Engineer: How does a nanobody grip a largely helical surface where oily side chains sit beside polar and charged ones? The target is a STAS domain-containing protein from Gammaproteobacteria.

Target sequence: MSISSDLNNNALVIHIEEEFNFHCQAEFRQAYEEKIQSDTSGITIDFLRTRYIDSASLGMMLILREYVGKHCQAQENRIELVNCTRDVIEILRVTNFEKLFLLK

Starting nanobody: EVQLVESGGGTVQPGGSLRLSCEVSGTNFREDPVGWDRQAPGKQRELVATIFPLGIKLYADSVKGRFAISRDKDKNTVYLEMNNLKPEDTAVYYCDVIYRPSGSRYFTKSWGQGTQVTVSS

The two are predicted to dock like this:
């Protein structure tokens, strides 16, 4: 399991793997908690490789949103979700996540 | 087959309280997100509150601090405690579950028949 992240020019990108599920909890938390700084101004979650999301991973995204709102300049309502497959987009719509995140 | 049975709606004065209940069957209740949507006359259905795995709770901004969602996994029941009710909370409240149907890669959302909540003097 290999959630990774890169912080460049005050923008954090978190790269999700093929399955985003309950077992990713610690890795996902670590990927942003270790890298977010007070001047971090952009947060992106990259679903390029992602084929599966479970309901627990949606909760983990909400935890990230709360963390961003408390710890940096990035706005919690402007976290970007990129490279989502149709399946992932459908899940996000069913859960009303398109109102909480920016789907690109 | 997914079934959702709401109860607890009614008429209450502004500032009052109600507790909604919903018994959910036909899903993996312990792991599936469950919650409440509402629809006021002439408005689109909107999320009110959802409880996710790990106890993660999502609330609409308009109800934060006034509404509390909880669930009893042993009774397959989700609750919405509504406090300090305002006229703008008047709506049909729908219990919902987000689940993956057998053989599907997709999540879908099912609603119950709804229970009316009316806030008026």
């Amino acid at each position: 399991m290999s959630i990774s992240s890169d912080l460049n020019n005050n923008a954090l990108v978190i790269h999700i793997e093929e399955e985003f599920n309950f077992h990713c909890q610690a890795e996902f938390r670590q990927a942003y908690e270790e890298k977010i700084q007070s001047d971090t101004s952009g947060i992106t979650i990259d679903f390029l490789r992602t084929r599966y999301i479970d309901s627990a991973s949606l909760g983990m995204m909400l935890i990230l949103r709360e963390y961003v709102g408390k710890h940096c300049q990035a706005q919690e309502n402007r976290i970007e979700l990129v490279n989502c497959t149709r399946d992932v987009i459908e899940i996000l719509r069913v859960t009303n996540f398109e109102k909480l995140f920016l789907l690109k | 087959e997914v079934q959702l049975v709401e109860s607890g709606g009614g008429t209450v004065q502004p500032g009052g309280s109600l507790r909604l209940s919903c018994e959910v069957s036909g899903t993996n209740f312990r792991e599936d997100p469950v919650g409440w949507d509402r629809q006021a006359p002439g408005k689109q259905r909107e999320l009110v509150a959802t409880i996710f795995p790990l106890g993660i709770k999502l609330y609409a901004d308009s109800v934060k601090g006034r509404f509390a969602i909880s669930r009893d996994k042993d009774k397959n029941t989700v609750y919405l405690e509504m406090n300090n009710l305002k006229p703008e909370d008047t709506a049909v409240y729908y219990c919902d579950v987000i689940y993956r149907p057998s053989g599907s890669r997709y999540f879908t959302k099912s609603w119950g028949q709804g229970t009316q909540v009316t806030v008026s003097s």

Analyst: It has to cover the oily parts without stranding polar groups. Initially, CDR2 lies against the target's helix around Leu62, while CDR3 reaches its Tyr52, Asp87 and Ile91. Numbering runs sequentially along each chain. All structures and binding effects here are computed, not measured, and may be mistaken.

Engineer: What happens with methionine in place of Arg100 and lysine in place of Thr108, in CDR3?

Analyst: Predicted affinity is far lower, and no reliable pose emerges. Arg100 hydrogen-bonds to the target's Tyr52 and Ile53 backbone, which methionine's side chain cannot reproduce, while Thr108 only grazes target Val94. Either mutation could be responsible.

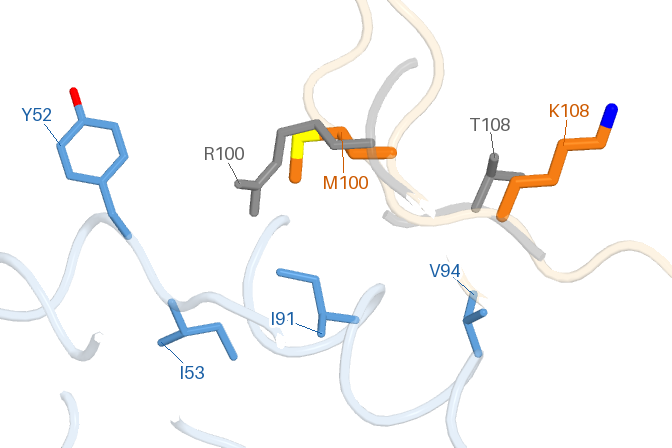
Methionine at 100 and lysine at 108 near target Tyr52, Ile53 and Val94, with old side chains gray, new ones orange and target residues blue. The close-ups each come from a single predicted structure, whose polar contacts are dashed; the discussion ignores those that don't recur across predictions.

Engineer: And aspartate in place of both Glu31 and Tyr106?

Analyst: Computed binding goes down, with no dependable pose. Glu31's backbone hydrogen-bonds to target Ser55, and Tyr106 to target Asp87. Aspartate at 106 might repel that acid, though its effect isn't isolated.

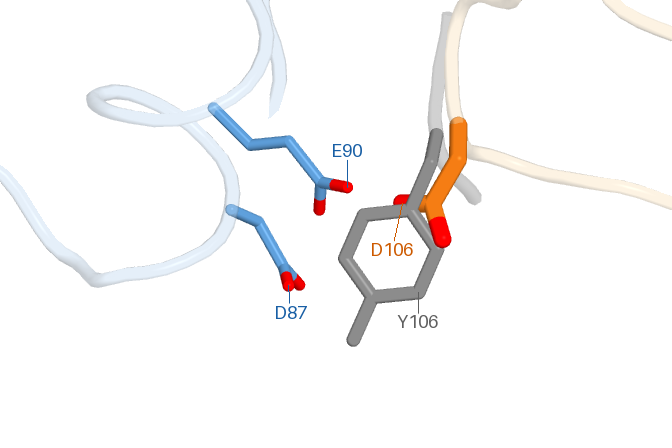
Aspartate in place of Tyr106, with target Asp87 and Glu90.

Engineer: Histidine in place of Pro53, tyrosine in place of Ile56 and leucine in place of Phe107?

Analyst: The combination is predicted to be harmful. On the target, histidine trades Ser55 for Phe22, tyrosine trades Gly59 for Glu66, and leucine lets go of Asp54. These shifts single out no culprit.

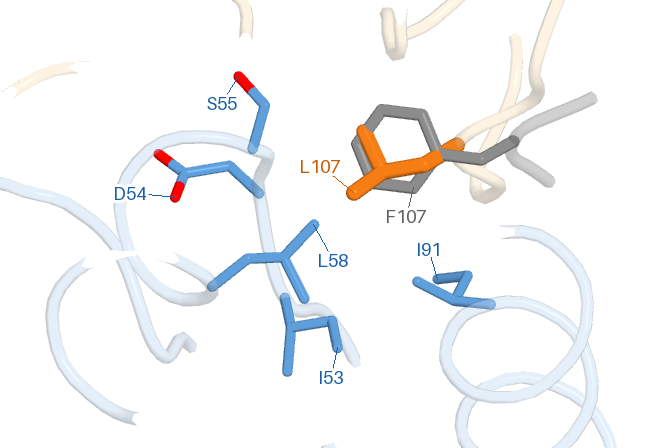
Leucine in place of Phe107, with target Asp54, Ser55 and Ile91.

Engineer: What about glutamate alone in place of Pro53?

Analyst: Predicted affinity is lower, and the pose is uncertain. Proline rests against the target's Ser55 and Ala56. Its compact, rigid ring probably suits that spot better than a flexible, charged chain.

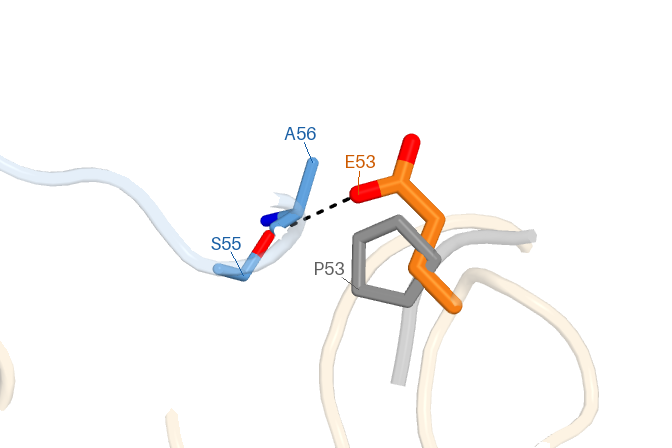
Glutamate in place of Pro53, with target Ser55 and Ala56.

Engineer: Asparagine in place of Asp32, with serine in place of Pro53?

Analyst: Computed binding goes down, without a trustworthy pose. Asp32 has no lasting target contact, so I suspect the loss of proline's ring, but the pair can't be separated.

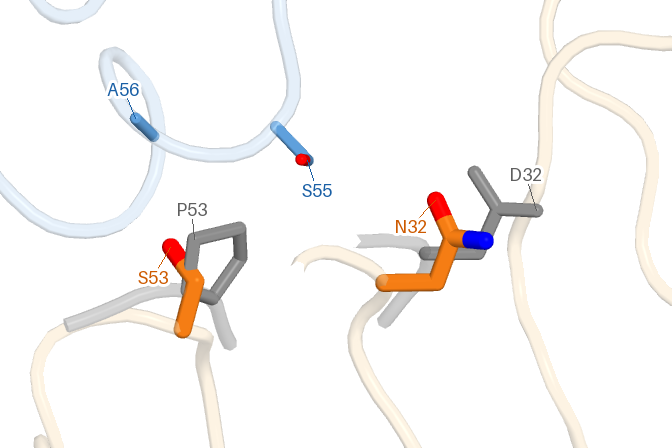
Serine at 53 and asparagine at 32, with target Ser55 and Ala56.

Engineer: Methionine in place of Pro53 and tyrosine in place of Lys109?

Analyst: That is predicted to be very harmful, and the nanobody has no clear placement. Lys109 only brushes the target's Val94 and Asn96. Methionine is nonpolar but lacks proline's backbone constraint, which may matter, though tyrosine could contribute too.

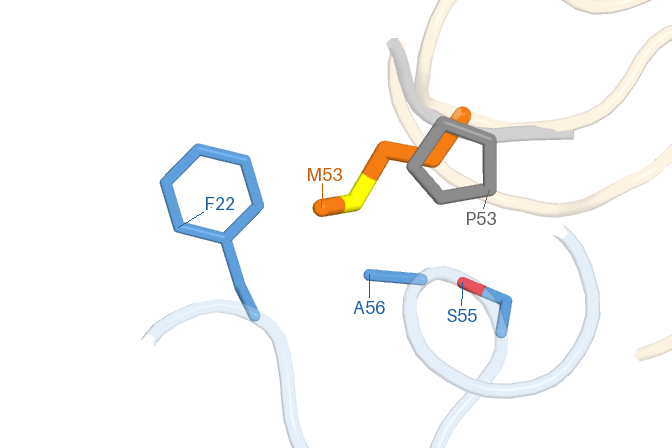
Methionine in place of Pro53, with target Phe22, Ser55 and Ala56.

Engineer: Phenylalanine in place of Ile98?

Analyst: Predicted affinity is lower, with no convincing pose. Ile98 sits against target Thr95, where a broad aromatic ring may not fit.

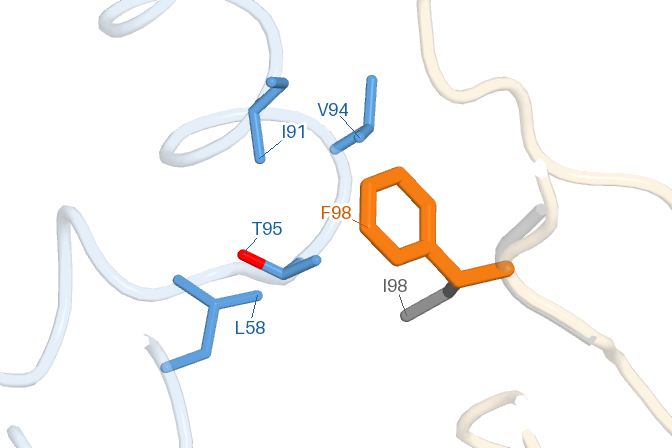
Phenylalanine in place of Ile98, with target Ile91, Val94 and Thr95.

Engineer: Phenylalanine in place of Leu54, in CDR2?

Analyst: Computed binding goes up, making this variant the incumbent, the best design so far. Leucine meets only target Gln25, whereas the ring also reaches Ala56, Gly59, Met60 and Ile63. Covering that mostly nonpolar patch apparently outweighs the contact binder Ile56 loses with target Gly59.

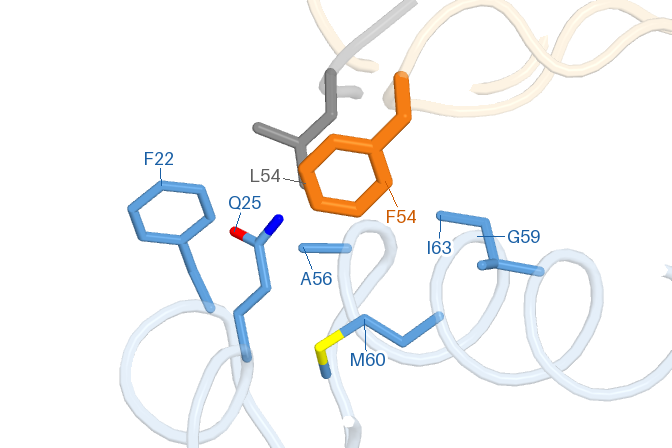
Phenylalanine in place of Leu54, with target Gln25, Ala56, Gly59, Met60 and Ile63.

Engineer: Arginine in place of Tyr106 and leucine in place of Phe107?

Analyst: The pair is predicted to be helpful, and both join the incumbent. Arginine forms a salt bridge with target Asp87 and touches Glu90, while leucine keeps target Ile91 but gives up Asp54 and Ser55. Charge pairing is a plausible cause, though neither mutation is tested alone.

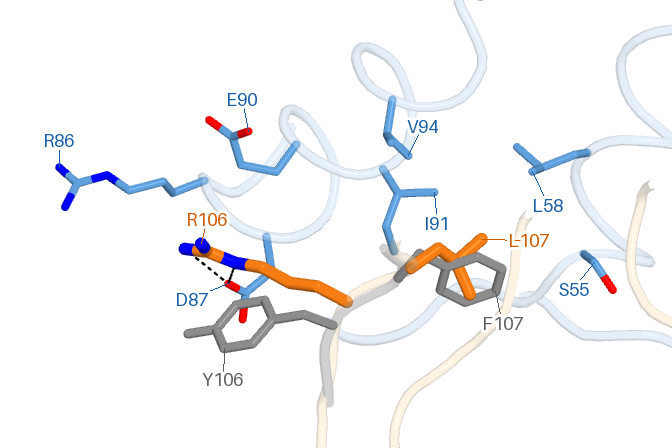
Arginine at 106 and leucine at 107, with target Asp87, Glu90 and Ile91.

Engineer: Tyrosine in place of Phe54 and asparagine in place of Arg100?

Analyst: Predicted affinity is much lower. Phenylalanine's packing on the target's Gln25, Ala56 and Met60 gives way to glancing contacts, perhaps because the hydroxyl is hard to bury. Asparagine loses arginine's hydrogen bonds to target Tyr52 and Ile53. New contacts elsewhere, including binder Arg105 with target Glu19, evidently don't compensate.

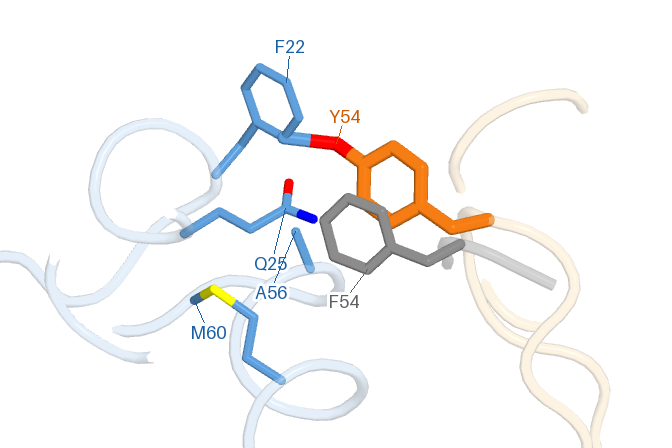
Tyrosine in place of Phe54, with target Phe22, Gln25, Ala56 and Met60.

Engineer: Leucine in place of Glu31, alanine in place of Pro33 and proline in place of Ile56?

Analyst: Computed binding goes up, and all three carry forward. Leucine finds target Phe22, alanine eases off Ser55, and proline adds Gly59 to the contacts with Leu62 and Ile63. The backbone of binder Ile98 gains a hydrogen bond to target Ser55, while Arg100 leaves target Tyr52. Better nonpolar packing may explain the gain, but the credit belongs to the set.

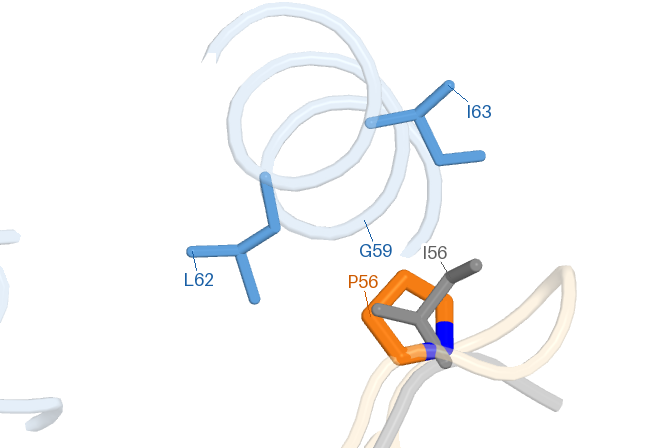
Proline in place of Ile56, with target Gly59, Leu62 and Ile63.

Engineer: Tryptophan in place of Phe52?

Analyst: It is predicted to be harmful. The larger ring keeps the target's Leu58, Leu62 and Phe97 and adds Ser55 and Thr95, but loses Gly59. Binder residues Leu47, Pro56 and Leu107 also lose contacts, and Arg105 nears the like charge of target Arg51. The bulk probably unsettles the surrounding fit.

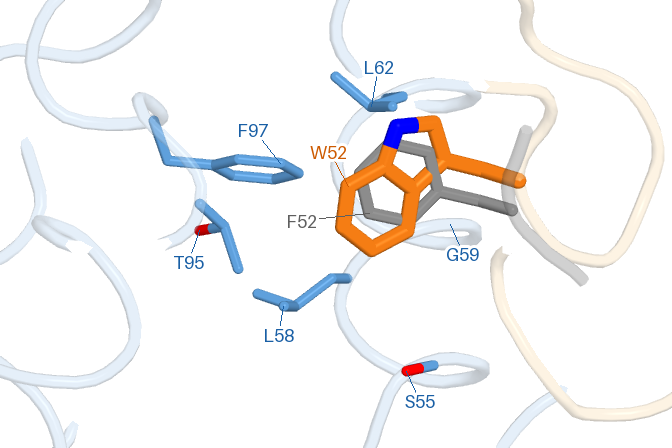
Tryptophan in place of Phe52, with target Leu58, Gly59, Leu62 and Phe97.

Engineer: Serine in place of Phe54 and tryptophan in place of the binder's Leu58?

Analyst: Computed binding goes down sharply, leaving no credible pose. Serine is too small to cover the patch around target Met60, and tryptophan may crowd leucine's partners, target Leu62, Phe97 and Leu100. Either could do the damage.

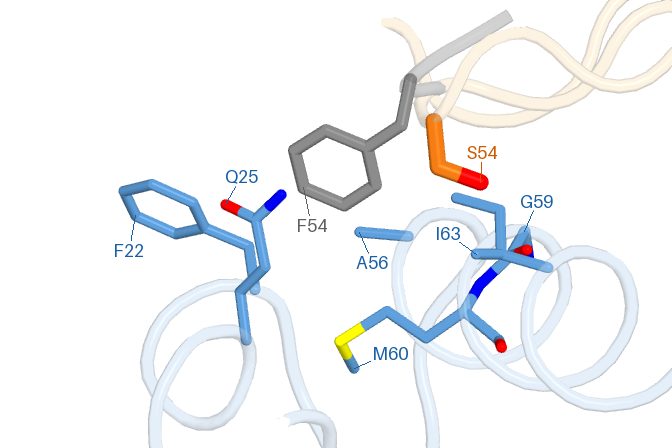
Serine in place of Phe54, laid onto the earlier design's pose, with target Gln25, Ala56 and Met60.

Engineer: Tryptophan in place of Arg106?

Analyst: Predicted affinity is lower. Arginine barely reaches target Asp87 in the incumbent, and tryptophan lies against both that residue and Tyr52. However, binder Arg100 loses a salt bridge to target Glu19, and Lys109 leaves target Val94. Those losses, or removing positive charge near an acid, may outweigh the added packing.

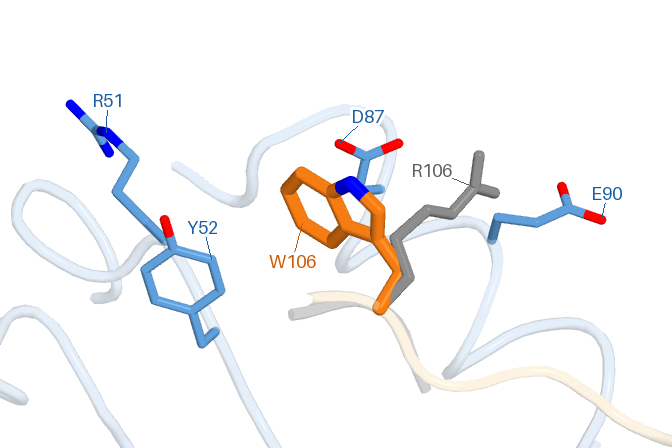
Tryptophan in place of Arg106, with target Tyr52 and Asp87.

Engineer: Tyrosine in place of Pro53?

Analyst: That is predicted to be strongly harmful. Tyrosine keeps target Ala56 and trades Ser55 for Phe22. Despite some new contacts nearby, binder Leu58 loses target Leu62, and Arg100 loses its bridge to Glu19. Every variant replacing this proline fares worse, suggesting that its shape helps seat CDR2.

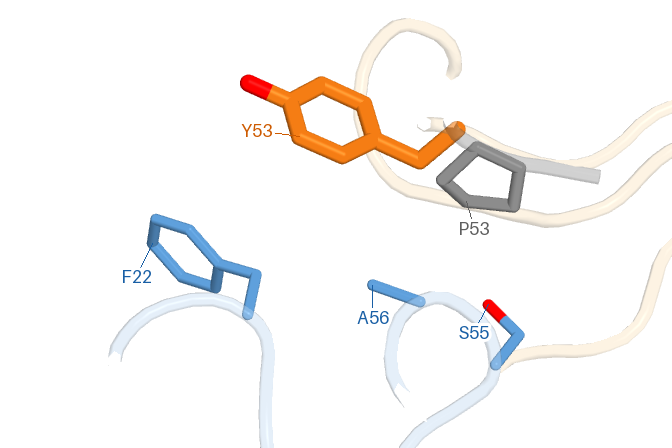
Tyrosine in place of Pro53, with target Phe22, Ser55 and Ala56.

Engineer: Serine in place of Arg30 and threonine in place of Arg100?

Analyst: Predicted affinity is higher, and both enter the incumbent. Neither residue at 30 holds a steady target contact. Threonine gives up arginine's links to target Glu19 and the Ile53 backbone and only skims Asp54, so these contacts don't explain the gain. Arg100 is dispensable in this setting, although the earlier variants replacing it fare badly.

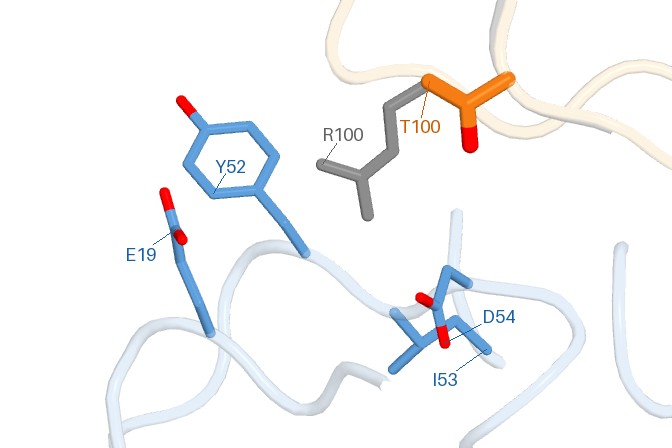
Threonine in place of Arg100, with target Glu19, Ile53 and Asp54.

Engineer: Which design is best overall?

Analyst: That last variant, with a confidently modelled interface and predicted affinity far higher than at the start.

Final nanobody: EVQLVESGGGTVQPGGSLRLSCEVSGTNFSLDAVGWDRQAPGKQRELVATIFPFGPKLYADSVKGRFAISRDKDKNTVYLEMNNLKPEDTAVYYCDVIYTPSGSRRLTKSWGQGTQVTVSS

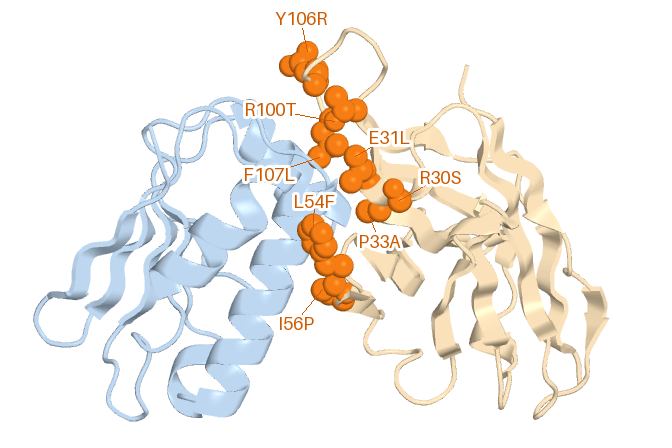
The whole final complex, with the target pale blue, the binder pale orange and side chains that differ from the start as orange spheres.

Engineer: So what does this target want from a binder?

Analyst: The predictions favor a closely fitted, nonpolar CDR2. Phe52 and Leu58 cover the target's Leu62 and Phe97, Pro53 sits on its Ser55 and Ala56, Phe54 reaches its Met60, and Pro56 meets its Gly59 and Ile63. Binder leucines at 31, 47 and 107 extend the packing to target Phe22, Thr95 and Ile91, respectively.

Among polar contacts, they favor arginines at 105 and 106 facing target Glu19 and Asp87, with hydrogen bonds from the binder's Ile98 backbone to target Ser55 and from Lys109 to the target's Val94 backbone.

They disfavor replacing Pro53, tryptophan at 52 or 106, and phenylalanine at 98. Polar residues at 54, tryptophan at 58 and aspartate at 106 also look unfavorable, though only paired mutations support that. Extra bulk is predicted to help at 54, but elsewhere it can cost the neighbors their contacts.